The target is a UrcA family protein from Alphaproteobacteria.

Target sequence: MKKTVLLAGALLASLQSHAVTAQSLPRYDVKAHCREVAAFGGAFSESTMDGCMQMEQSAYDQLKRTFPDLSASMRKHCDEVASFGGHGSYSTLQGCIQMEQSSARRNAGTEFKY

Starting nanobody, numbered sequentially along its chain: QVQLVESGGGLVQAGGSLRLSCAASGYGVSLLNFGWFRQAPGKEREGVAAMLSNSKLLLYADSVKGRFTISRDKGKNTVYLQMDSLKPEDTATYYCAAMRNNIRIEPVLQWGQGTQVTVSS

Structure prediction before any mutation:
């Protein structure tokens, strides 16, 4: 009885931690974003809508794994970038994070020369 | 702060080609979303081509599809617009823009100053 309860408790905590981690991503209206993308240049494009939705889904799925490990300031900054003036885009969120991480690596190695 | 400088405009005969360049300068530039826009005399500025989500999605206005190609030189932070089979109706001032997430005209992080393209009959 005690061992079974401990195993069940550990499994629930693991699942809860993963679920909480997945829910830390901002919630964007991806369809609204992709409808605007699909209307670029006038006529609505179903193939562009489909491509946009696939790209957003791919970015979202990757971010679920990595977003919780980011600093709070990076999460906030890139959320502001990705959602400024509109519906938000997970592809833009992912791009912002990659840029910020790349720049942080460069800054760690950069020295000012007098 | 990003500065955008367009170049490559000029006078060309119908059926000819031009390649526009948009050089991004400044520090920490990650150009996630780029657009080329144009404005003909007496007309509103319109979208021509866009490169979204760090070059993963390319968009074109119907009027230029198949004739214009947007591309990027990641090493130099330069975005190009290759314009082939040019027509007199392509005559306009061409602008590049760094965009956040909305591909309509707004919101735009930064505009270039523009480069004139004139296509003669």
């Amino acid at each position: 009885m005690k061992k079974t309860v401990l195993l069940a408790g550990a499994l629930l905590a693991s699942l809860q931690s993963h679920a909480v981690t997945a829910q830390s991503l901002p919630r964007y209206d991806v369809k609204a974003h992709c409808r605007e993308v699909a209307a670029f240049g006038g006529a609505f494009s179903e193939s562009t809508m489909d491509g946009c939705m696939q790209m957003e889904q791919s970015a979202y799925d990757q971010l679920k794994r990595t977003f919780p490990d980011l600093s709070a300031s990076m999460r906030k900054h890139c959320d502001e970038v990705a959602s400024f003036g509109g519906h938000g885009s997970y592809s833009t969120l992912q791009g912002c994070i990659q840029m910020e991480q790349s720049s942080a690596r460069r800054n760690a190695g950069t020295e000012f020369k007098y | 702060q990003v500065q955008l400088v367009e170049s490559g405009g000029g006078l060309v005969q119908a059926g000819g080609s031009l390649r526009l360049s948009c050089a991004a300068s400044g520090y920490g530039v990650s150009l996630l979303n780029f657009g080329w826009f144009r404005q003909a005399p007496g007309k509103e500025r319109e979208g021509v081509a866009a490169m979204l989500s760090n070059s993963k999605l390319l968009l074109y206005a119907d009027s230029v599809k198949g004739r214009f190609t947007i591309s990027r030189d990641k090493g130099k932070n330069t975005v190009y617009l290759q314009m082939d089979s040019l027509k007199p109706e392509d005559t306009a001032t061409y602008y590049c823009a760094a965009m956040r997430n909305n591909i309509r005209i707004e919101p735009v992080l930064q505009w270039g100053q523009g480069t004139q393209v004139t296509v003669s009959s």

All structures here are computed, as is every verdict on whether a change helps binding, harms it or leaves it alone; nothing is measured.

The first round changes binder leucine 57 to isoleucine in CDR2, and the variant is predicted to bind more weakly. Leu57 rests against target Met55, whereas with Ile57 the complex cannot be placed reliably. Branching closer to the backbone may spoil the fit, but there are no dependable new contacts to confirm this. The starting sequence remains the working design.

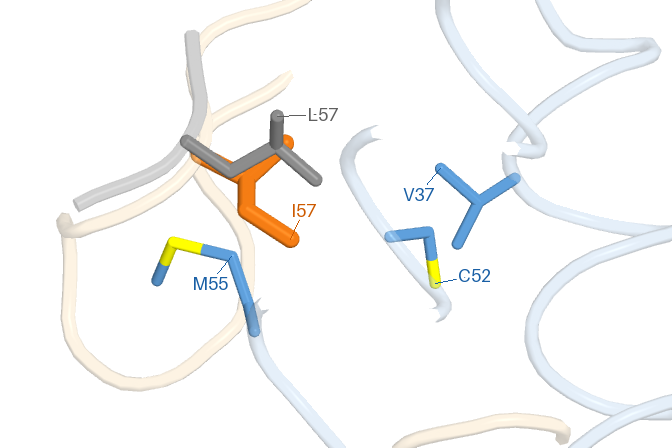
Leucine 57 to isoleucine near target Val37, Cys52 and Met55, with the old side chain gray, the new one orange and target residues blue. In every panel, a dashed line is a polar contact in that particular model; the text counts only contacts that most of the models share.

With asparagine 33 to glycine in CDR1, predicted affinity decreases. Asn33 only grazes target Thr92, yet the glycine variant has no trustworthy binding geometry. So slight a contact hardly explains the loss, and the asparagine may instead help shape the binder's own loop. It is kept.

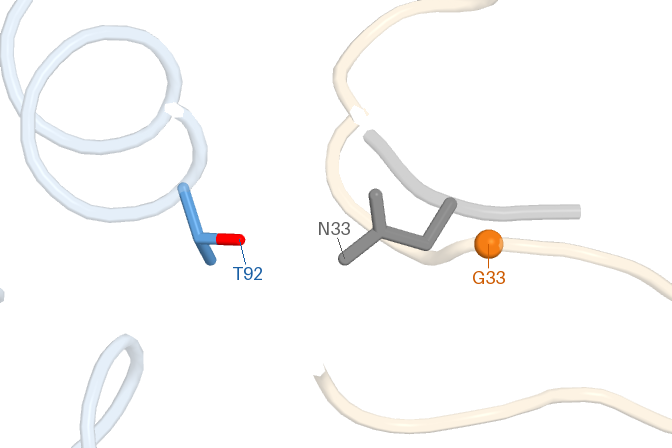
Asparagine 33 to glycine, shown with target Thr92.

The next round combines asparagine 54 to leucine in CDR2 with arginine 104 to leucine and proline 107 to lysine in CDR3, and comes out far ahead in the prediction. Asn54 has no consistent partner, but Leu54 lies against target Thr92, Gly95, Cys96 and Met99. Glycine's lack of a side chain leaves room on this helix for a nonpolar group to settle. Leu104 reaches target Glu36, where the arginine makes no lasting contact, and Lys107 trades the proline's packing on target Phe84 and Gly85 for a hydrogen bond to the Gly85 backbone.

Elsewhere, binder Leu31 and Ser55 pick up target Met99 and Ser91, respectively, while binder Leu32 leaves Gly95 and Cys96 and binder Ile103 leaves Glu36. The gain cannot be assigned to any one substitution, and all three enter the working design.

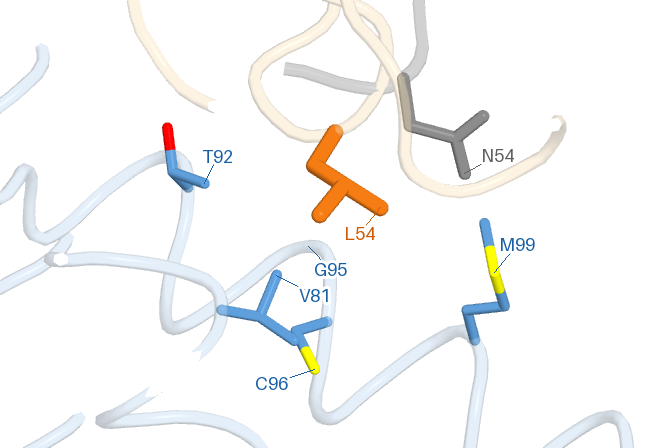
Asparagine 54 to leucine beside target Val81, Thr92, Gly95, Cys96 and Met99, with the old binder superimposed on the new pose.

Changing asparagine 101 to methionine in CDR3 is predicted to be damaging. Asn101 hydrogen bonds to the backbone of target Ser83 and Phe84 and also packs against Phe84. Methionine touches Val81 and Phe84 but gives up those bonds, and binder Ser30 loses target Met99. Exposed backbone at the end of a helix needs polar partners, which probably makes an amide more useful here than extra nonpolar surface. Asn101 stays.

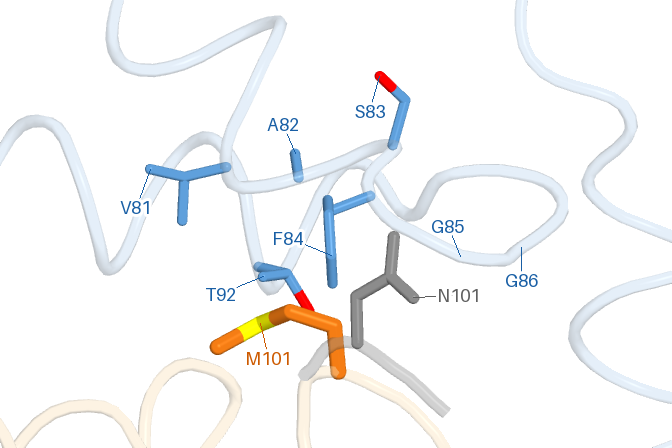
Asparagine 101 to methionine among target Val81, Ala82, Ser83, Phe84, Gly85, Gly86 and Thr92.

Leucine 32 to glutamine in CDR1 comes out behind in the prediction. Leu32 no longer has a regular target contact, and Gln32 merely brushes target Met99. Meanwhile binder Ser30 and Leu31 both lose Met99, and binder Asn101 loses its bond to the target Phe84 backbone. The leucine may support the loops around it, and it is retained.

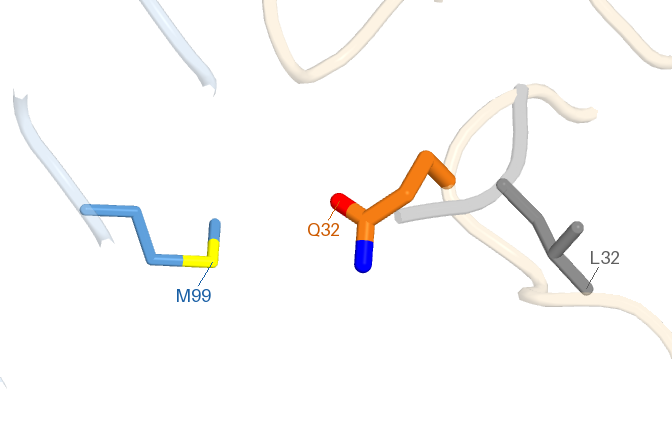
Leucine 32 to glutamine, shown with target Met99.

A round confined to CDR2 makes leucine 52 to tyrosine, leucine 54 to phenylalanine and serine 55 to tyrosine, and predicted affinity decreases sharply. Beforehand, Leu52 skims target His33 and Val37, Leu54 covers the patch around target Gly95, and Ser55 sits against target Ser91. Afterwards there is no credible pose. Three aromatic rings may overcrowd this short stretch, though their separate effects are unresolved. None is adopted.

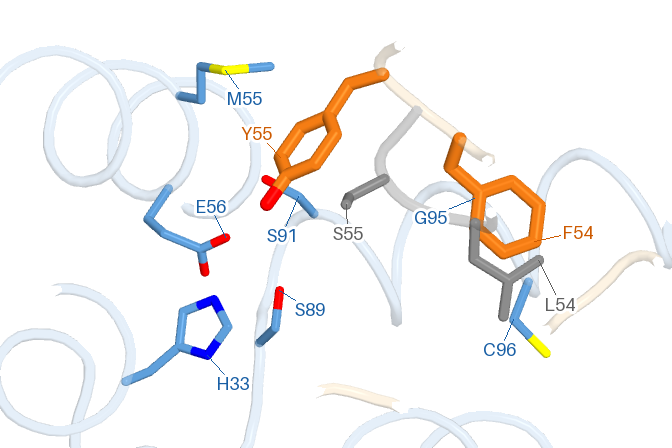
Leucine 54 to phenylalanine and serine 55 to tyrosine, with target His33, Met55, Glu56, Ser89, Ser91, Gly95 and Cys96.

Isoleucine 103 to leucine in CDR3 is predicted to be beneficial. Ile103 packs only against target Phe40, while Leu103 spreads over Glu36, Val37 and Phe40 and hydrogen bonds to Glu36 through its backbone. Moving the branch outward plausibly lets the main chain sit closer to this helix.

Binder Leu31 also gains target Val81, and framework Phe37 meets target Phe40. A bond to the target Gly85 backbone passes from binder Lys107 to Asn102, and binder Ser30 loses target Met99. Leu103 joins the working design.

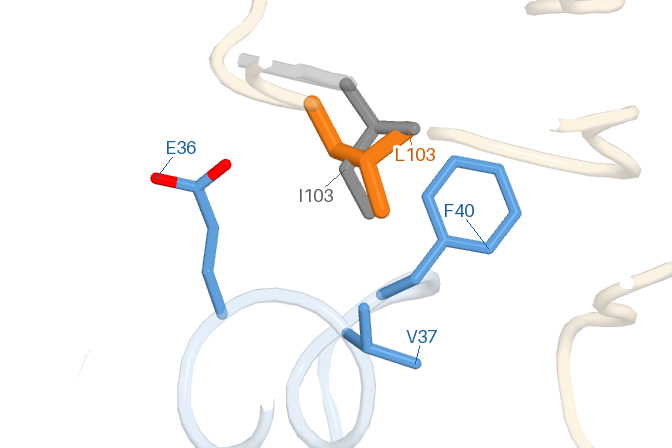
Isoleucine 103 to leucine against target Glu36, Val37 and Phe40.

Made alone, leucine 54 to phenylalanine is predicted to bind much more weakly. The ring keeps target Thr92, Gly95 and Met99 but misses Cys96. Binder Ser55 comes off target Ser91, and binder Asn101 loses bonds to the backbone of target Val81 and Phe84. New packing by binder Ser30 on target Met99 and binder Leu52 on target Val37 does not compensate. The ring seems too bulky to sit here without displacing its neighbors, so Leu54 stays.

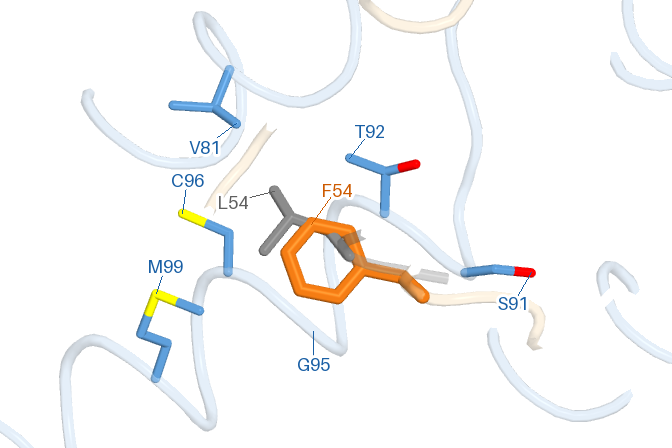
Leucine 54 to phenylalanine with target Val81, Ser91, Thr92, Gly95, Cys96 and Met99.

Together, serine 30 to aspartate in CDR1 and asparagine 101 to tryptophan and leucine 103 to tyrosine in CDR3 are predicted to be strongly deleterious. Ser30 is barely in reach of target Met99, but Asn101 bonds to the backbone of target Val81, Ala82 and Phe84, and Leu103 engages target Glu36, Val37 and Phe40. The variant yields no reliable complex. Large rings at two closely fitted positions are a plausible cause, although the aspartate may contribute. All three are dropped.

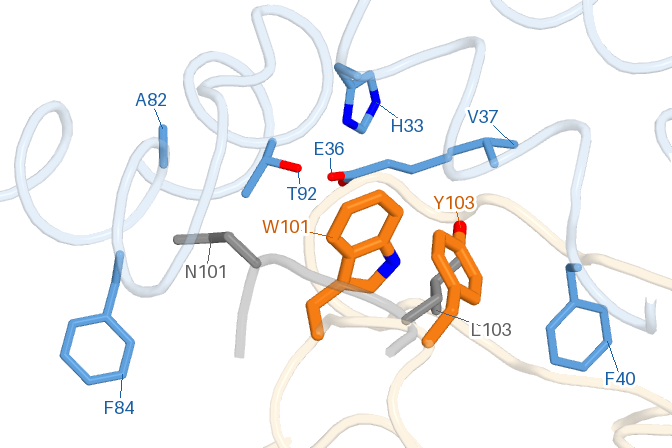
Asparagine 101 to tryptophan and leucine 103 to tyrosine, with target His33, Glu36, Val37, Phe40, Ala82, Phe84 and Thr92.

Predicted affinity increases with arginine 100 to threonine in CDR3. Arg100 packs against target Phe84, and Thr100 against both Phe84 and Gly85. Next door, binder Asn101 gains a main-chain hydrogen bond with the Phe84 backbone, suggesting that a short side chain lets the two loops draw together. The gain comes despite lost contacts between binder Leu31 and target Val81, binder Asn101 and target Ala82, and binder Asn102 and target Gly85. Thr100 is carried forward.

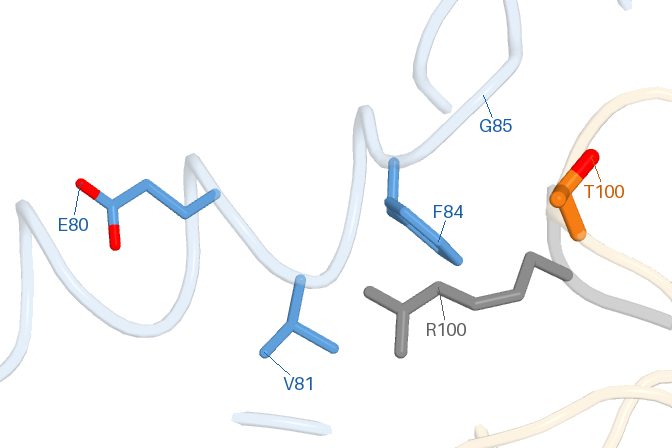
Arginine 100 to threonine near target Glu80, Val81, Phe84 and Gly85.

Leucine 31 to serine in CDR1 is predicted to be neutral. The leucine leans on target Met99, whereas serine only grazes Val81 and Met99, so this packing appears to contribute little. The working design keeps Leu31.

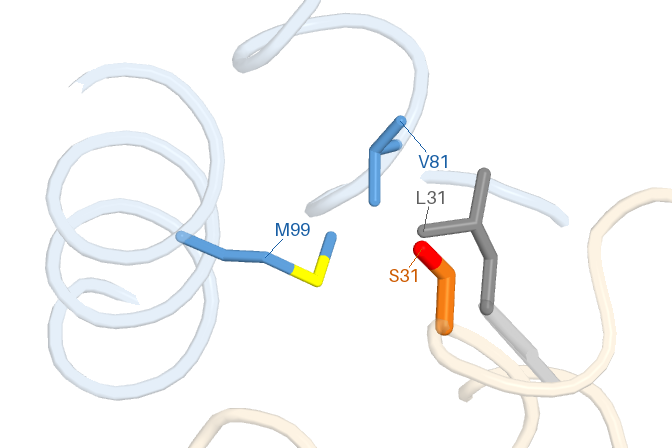
Leucine 31 to serine, shown with target Val81 and Met99.

For threonine 100 to serine, predicted affinity is essentially unchanged. Ser100 keeps target Phe84 but loses the packing on Gly85, while binder Asn102 regains its bond to the Gly85 backbone. Either small hydroxyl side chain seems to suit the position, and Thr100 remains.

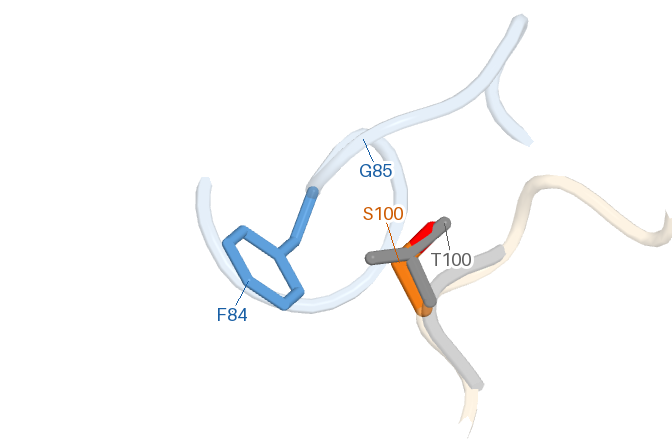
Threonine 100 to serine beside target Phe84 and Gly85.

Leucine 59 to arginine in CDR2 comes out far behind in the prediction. Leu59 packs on target Val37 and Phe40. Arginine preserves these contacts, reaches target Thr48, and hydrogen bonds to it and to the backbone of Val37, Ala38 and Phe40. Binder Leu103, however, gains Phe40 while losing both its packing and its backbone bond with target Glu36, which bonds to binder Asn102 instead. The added bonds may not repay the cost of burying a charge on a nonpolar patch and shifting CDR3. Leu59 is kept.

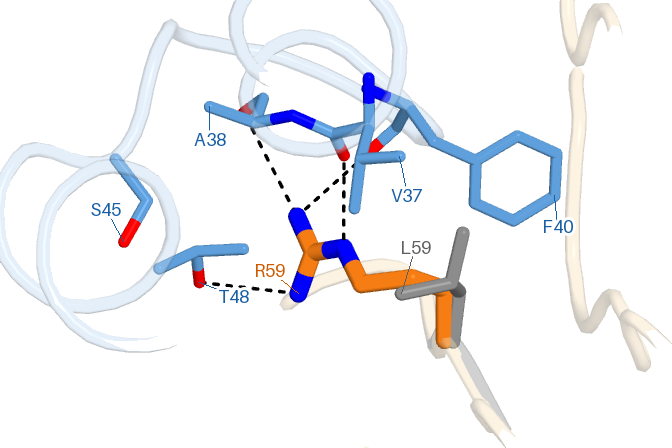
Leucine 59 to arginine with target Val37, Ala38, Phe40, Ser45 and Thr48.

With leucine 54 to isoleucine, the binder is predicted to bind more weakly. Ile54 holds target Thr92, Gly95 and Cys96 but no longer reaches Met99, which binder Leu31 also loses. Taken with the phenylalanine result, this suggests that the site selects for leucine's shape as well as its hydrophobicity. The substitution is discarded.

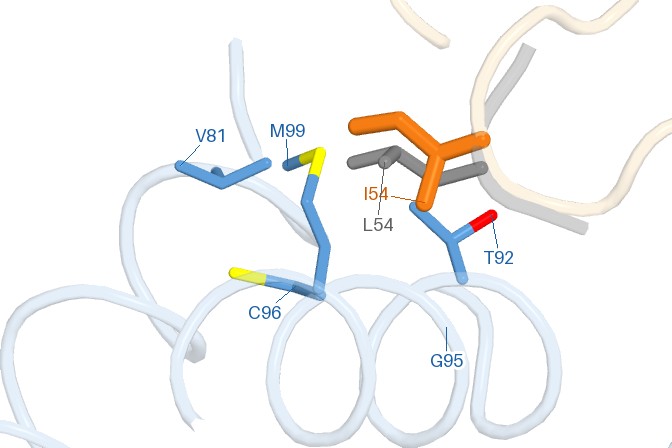
Leucine 54 to isoleucine against target Val81, Thr92, Gly95, Cys96 and Met99.

Serine 55 to glycine in CDR2 is predicted to be severely damaging. Ser55 packs on target Ser91, while glycine has no persistent contact, and binder Ser53 instead bonds to target Ser91 and Thr92. Losses extend across the interface: binder Leu31 leaves target Met99, framework Ala61 leaves target Gly41, and binder Asn101 loses its bond to the target Val81 backbone. Glycine's flexibility may let CDR2 rearrange and shift the whole binder. Ser55 stays.

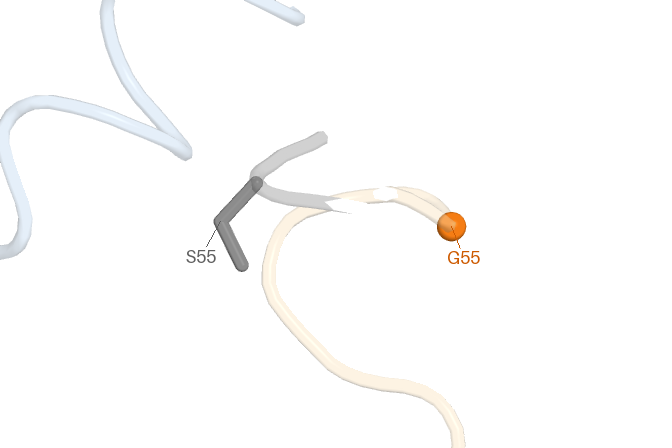
Serine 55 to glycine, with the old binder superimposed on the new pose and no target residue near enough to draw.

Leucine 59 to isoleucine is predicted to be tolerated, with no clear gain or loss. Both side chains pack on target Val37 and Phe40, consistent with a patch that wants an aliphatic partner but accepts either branching pattern. The working design is unchanged.

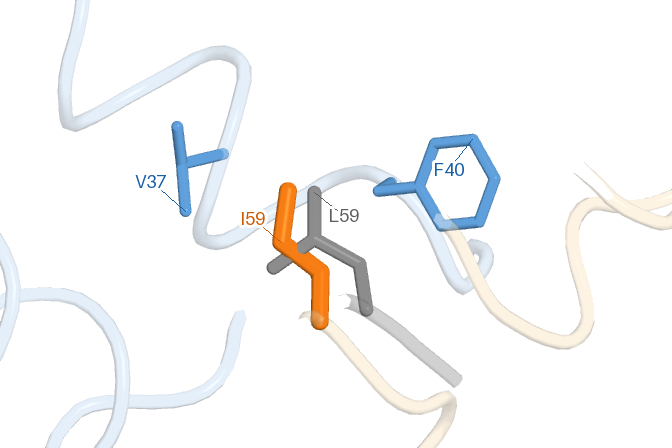
Leucine 59 to isoleucine against target Val37 and Phe40.

Asparagine 102 to serine in CDR3 is predicted to bind more tightly. Asn102 makes only glancing contact with target Glu36, Gly85 and Gly86, whereas Ser102 hydrogen bonds to Glu36. Binder Thr100 also gains a bond to the target Gly85 backbone, and binder Leu104 packs on Glu36 again. A short hydroxyl side chain probably meets the glutamate while leaving its neighbors room to settle. Ser102 becomes part of the working design.

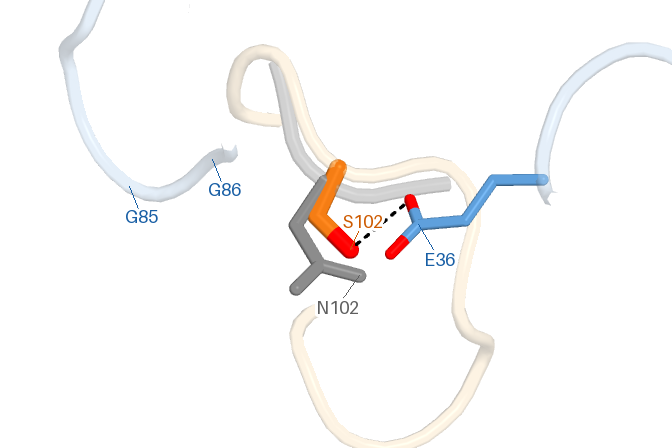
Asparagine 102 to serine with target Glu36, Gly85 and Gly86.

Leucine 103 to methionine comes out level in the prediction. Methionine reproduces the leucine's present packing on target Glu36 and Val37 and its backbone bond to Glu36. Unlike isoleucine, neither residue branches beside the backbone, which may be what this position needs. Leu103 is retained.

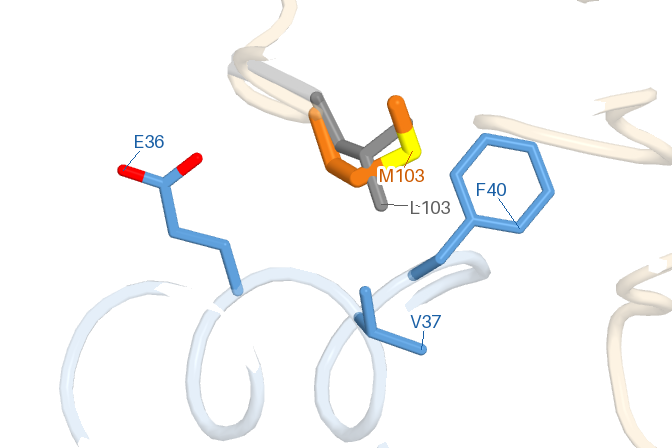
Leucine 103 to methionine near target Glu36, Val37 and Phe40.

Leucine 31 to isoleucine is predicted to be neutral. Ile31 adds target Val81 to the leucine's contact with Met99, but as with serine, altering the packing here makes little difference. Leu31 stays.

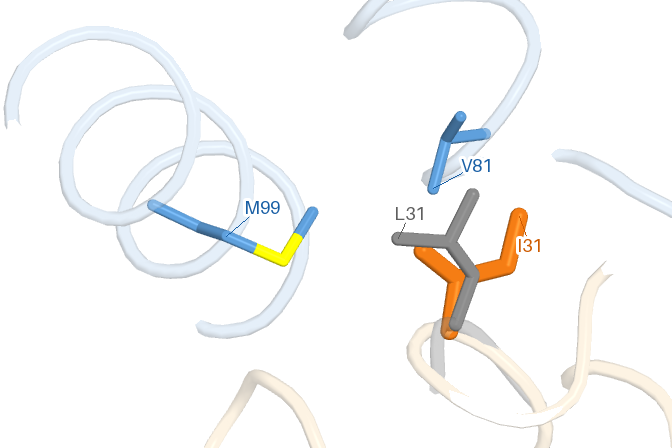
Leucine 31 to isoleucine, shown with target Val81 and Met99.

The best design overall is the one reached with asparagine 102 to serine, and it also carries Leu54, Thr100, Leu103, Leu104 and Lys107. It is predicted to bind far more tightly than the starting nanobody, with a confidently modelled interface.

Final sequence: QVQLVESGGGLVQAGGSLRLSCAASGYGVSLLNFGWFRQAPGKEREGVAAMLSLSKLLLYADSVKGRFTISRDKGKNTVYLQMDSLKPEDTATYYCAAMTNSLLIEKVLQWGQGTQVTVSS

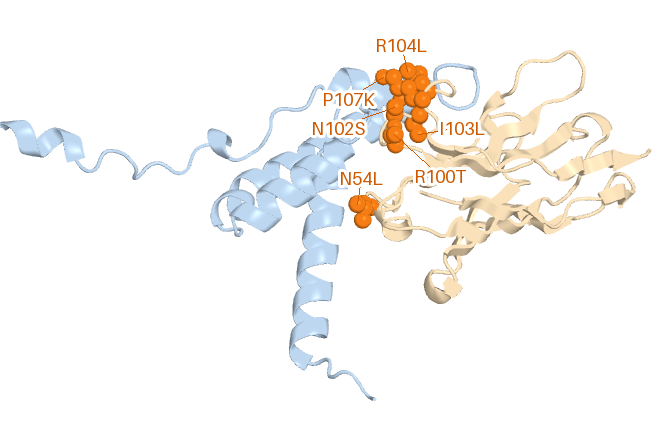
The whole final complex, with the target pale blue, the binder pale orange and side chains that differ from the start as orange spheres.

The predictions favor a binder that covers two helical patches with aliphatic side chains and meets the target's exposed backbone with small polar ones. On the patch formed by target Thr92, Gly95, Cys96 and Met99, they prefer leucine at binder position 54 over isoleucine or phenylalanine, with Ser55 beside it on target Ser91. Target Val37 and Phe40 take leucine or isoleucine at binder position 59, and target Met55 is better served by leucine than isoleucine at position 57.

In CDR3, the favored pattern is threonine or serine at 100 against target Phe84, and asparagine at 101 to bond with the backbone of target Val81, Ala82 and Phe84. Serine at 102 and leucine or methionine at 103 then engage target Glu36. Binder position 31 is permissive, whereas Leu32 and Asn33 appear worth preserving despite their scant contact. The predictions argue against arginine at 59, methionine at 101, glycine at 33 or 55, and crowding CDR2 or CDR3 with aromatic rings. They reward extra contacts mainly when the CDR3 hydrogen bonds and the packing around binder Leu54 survive.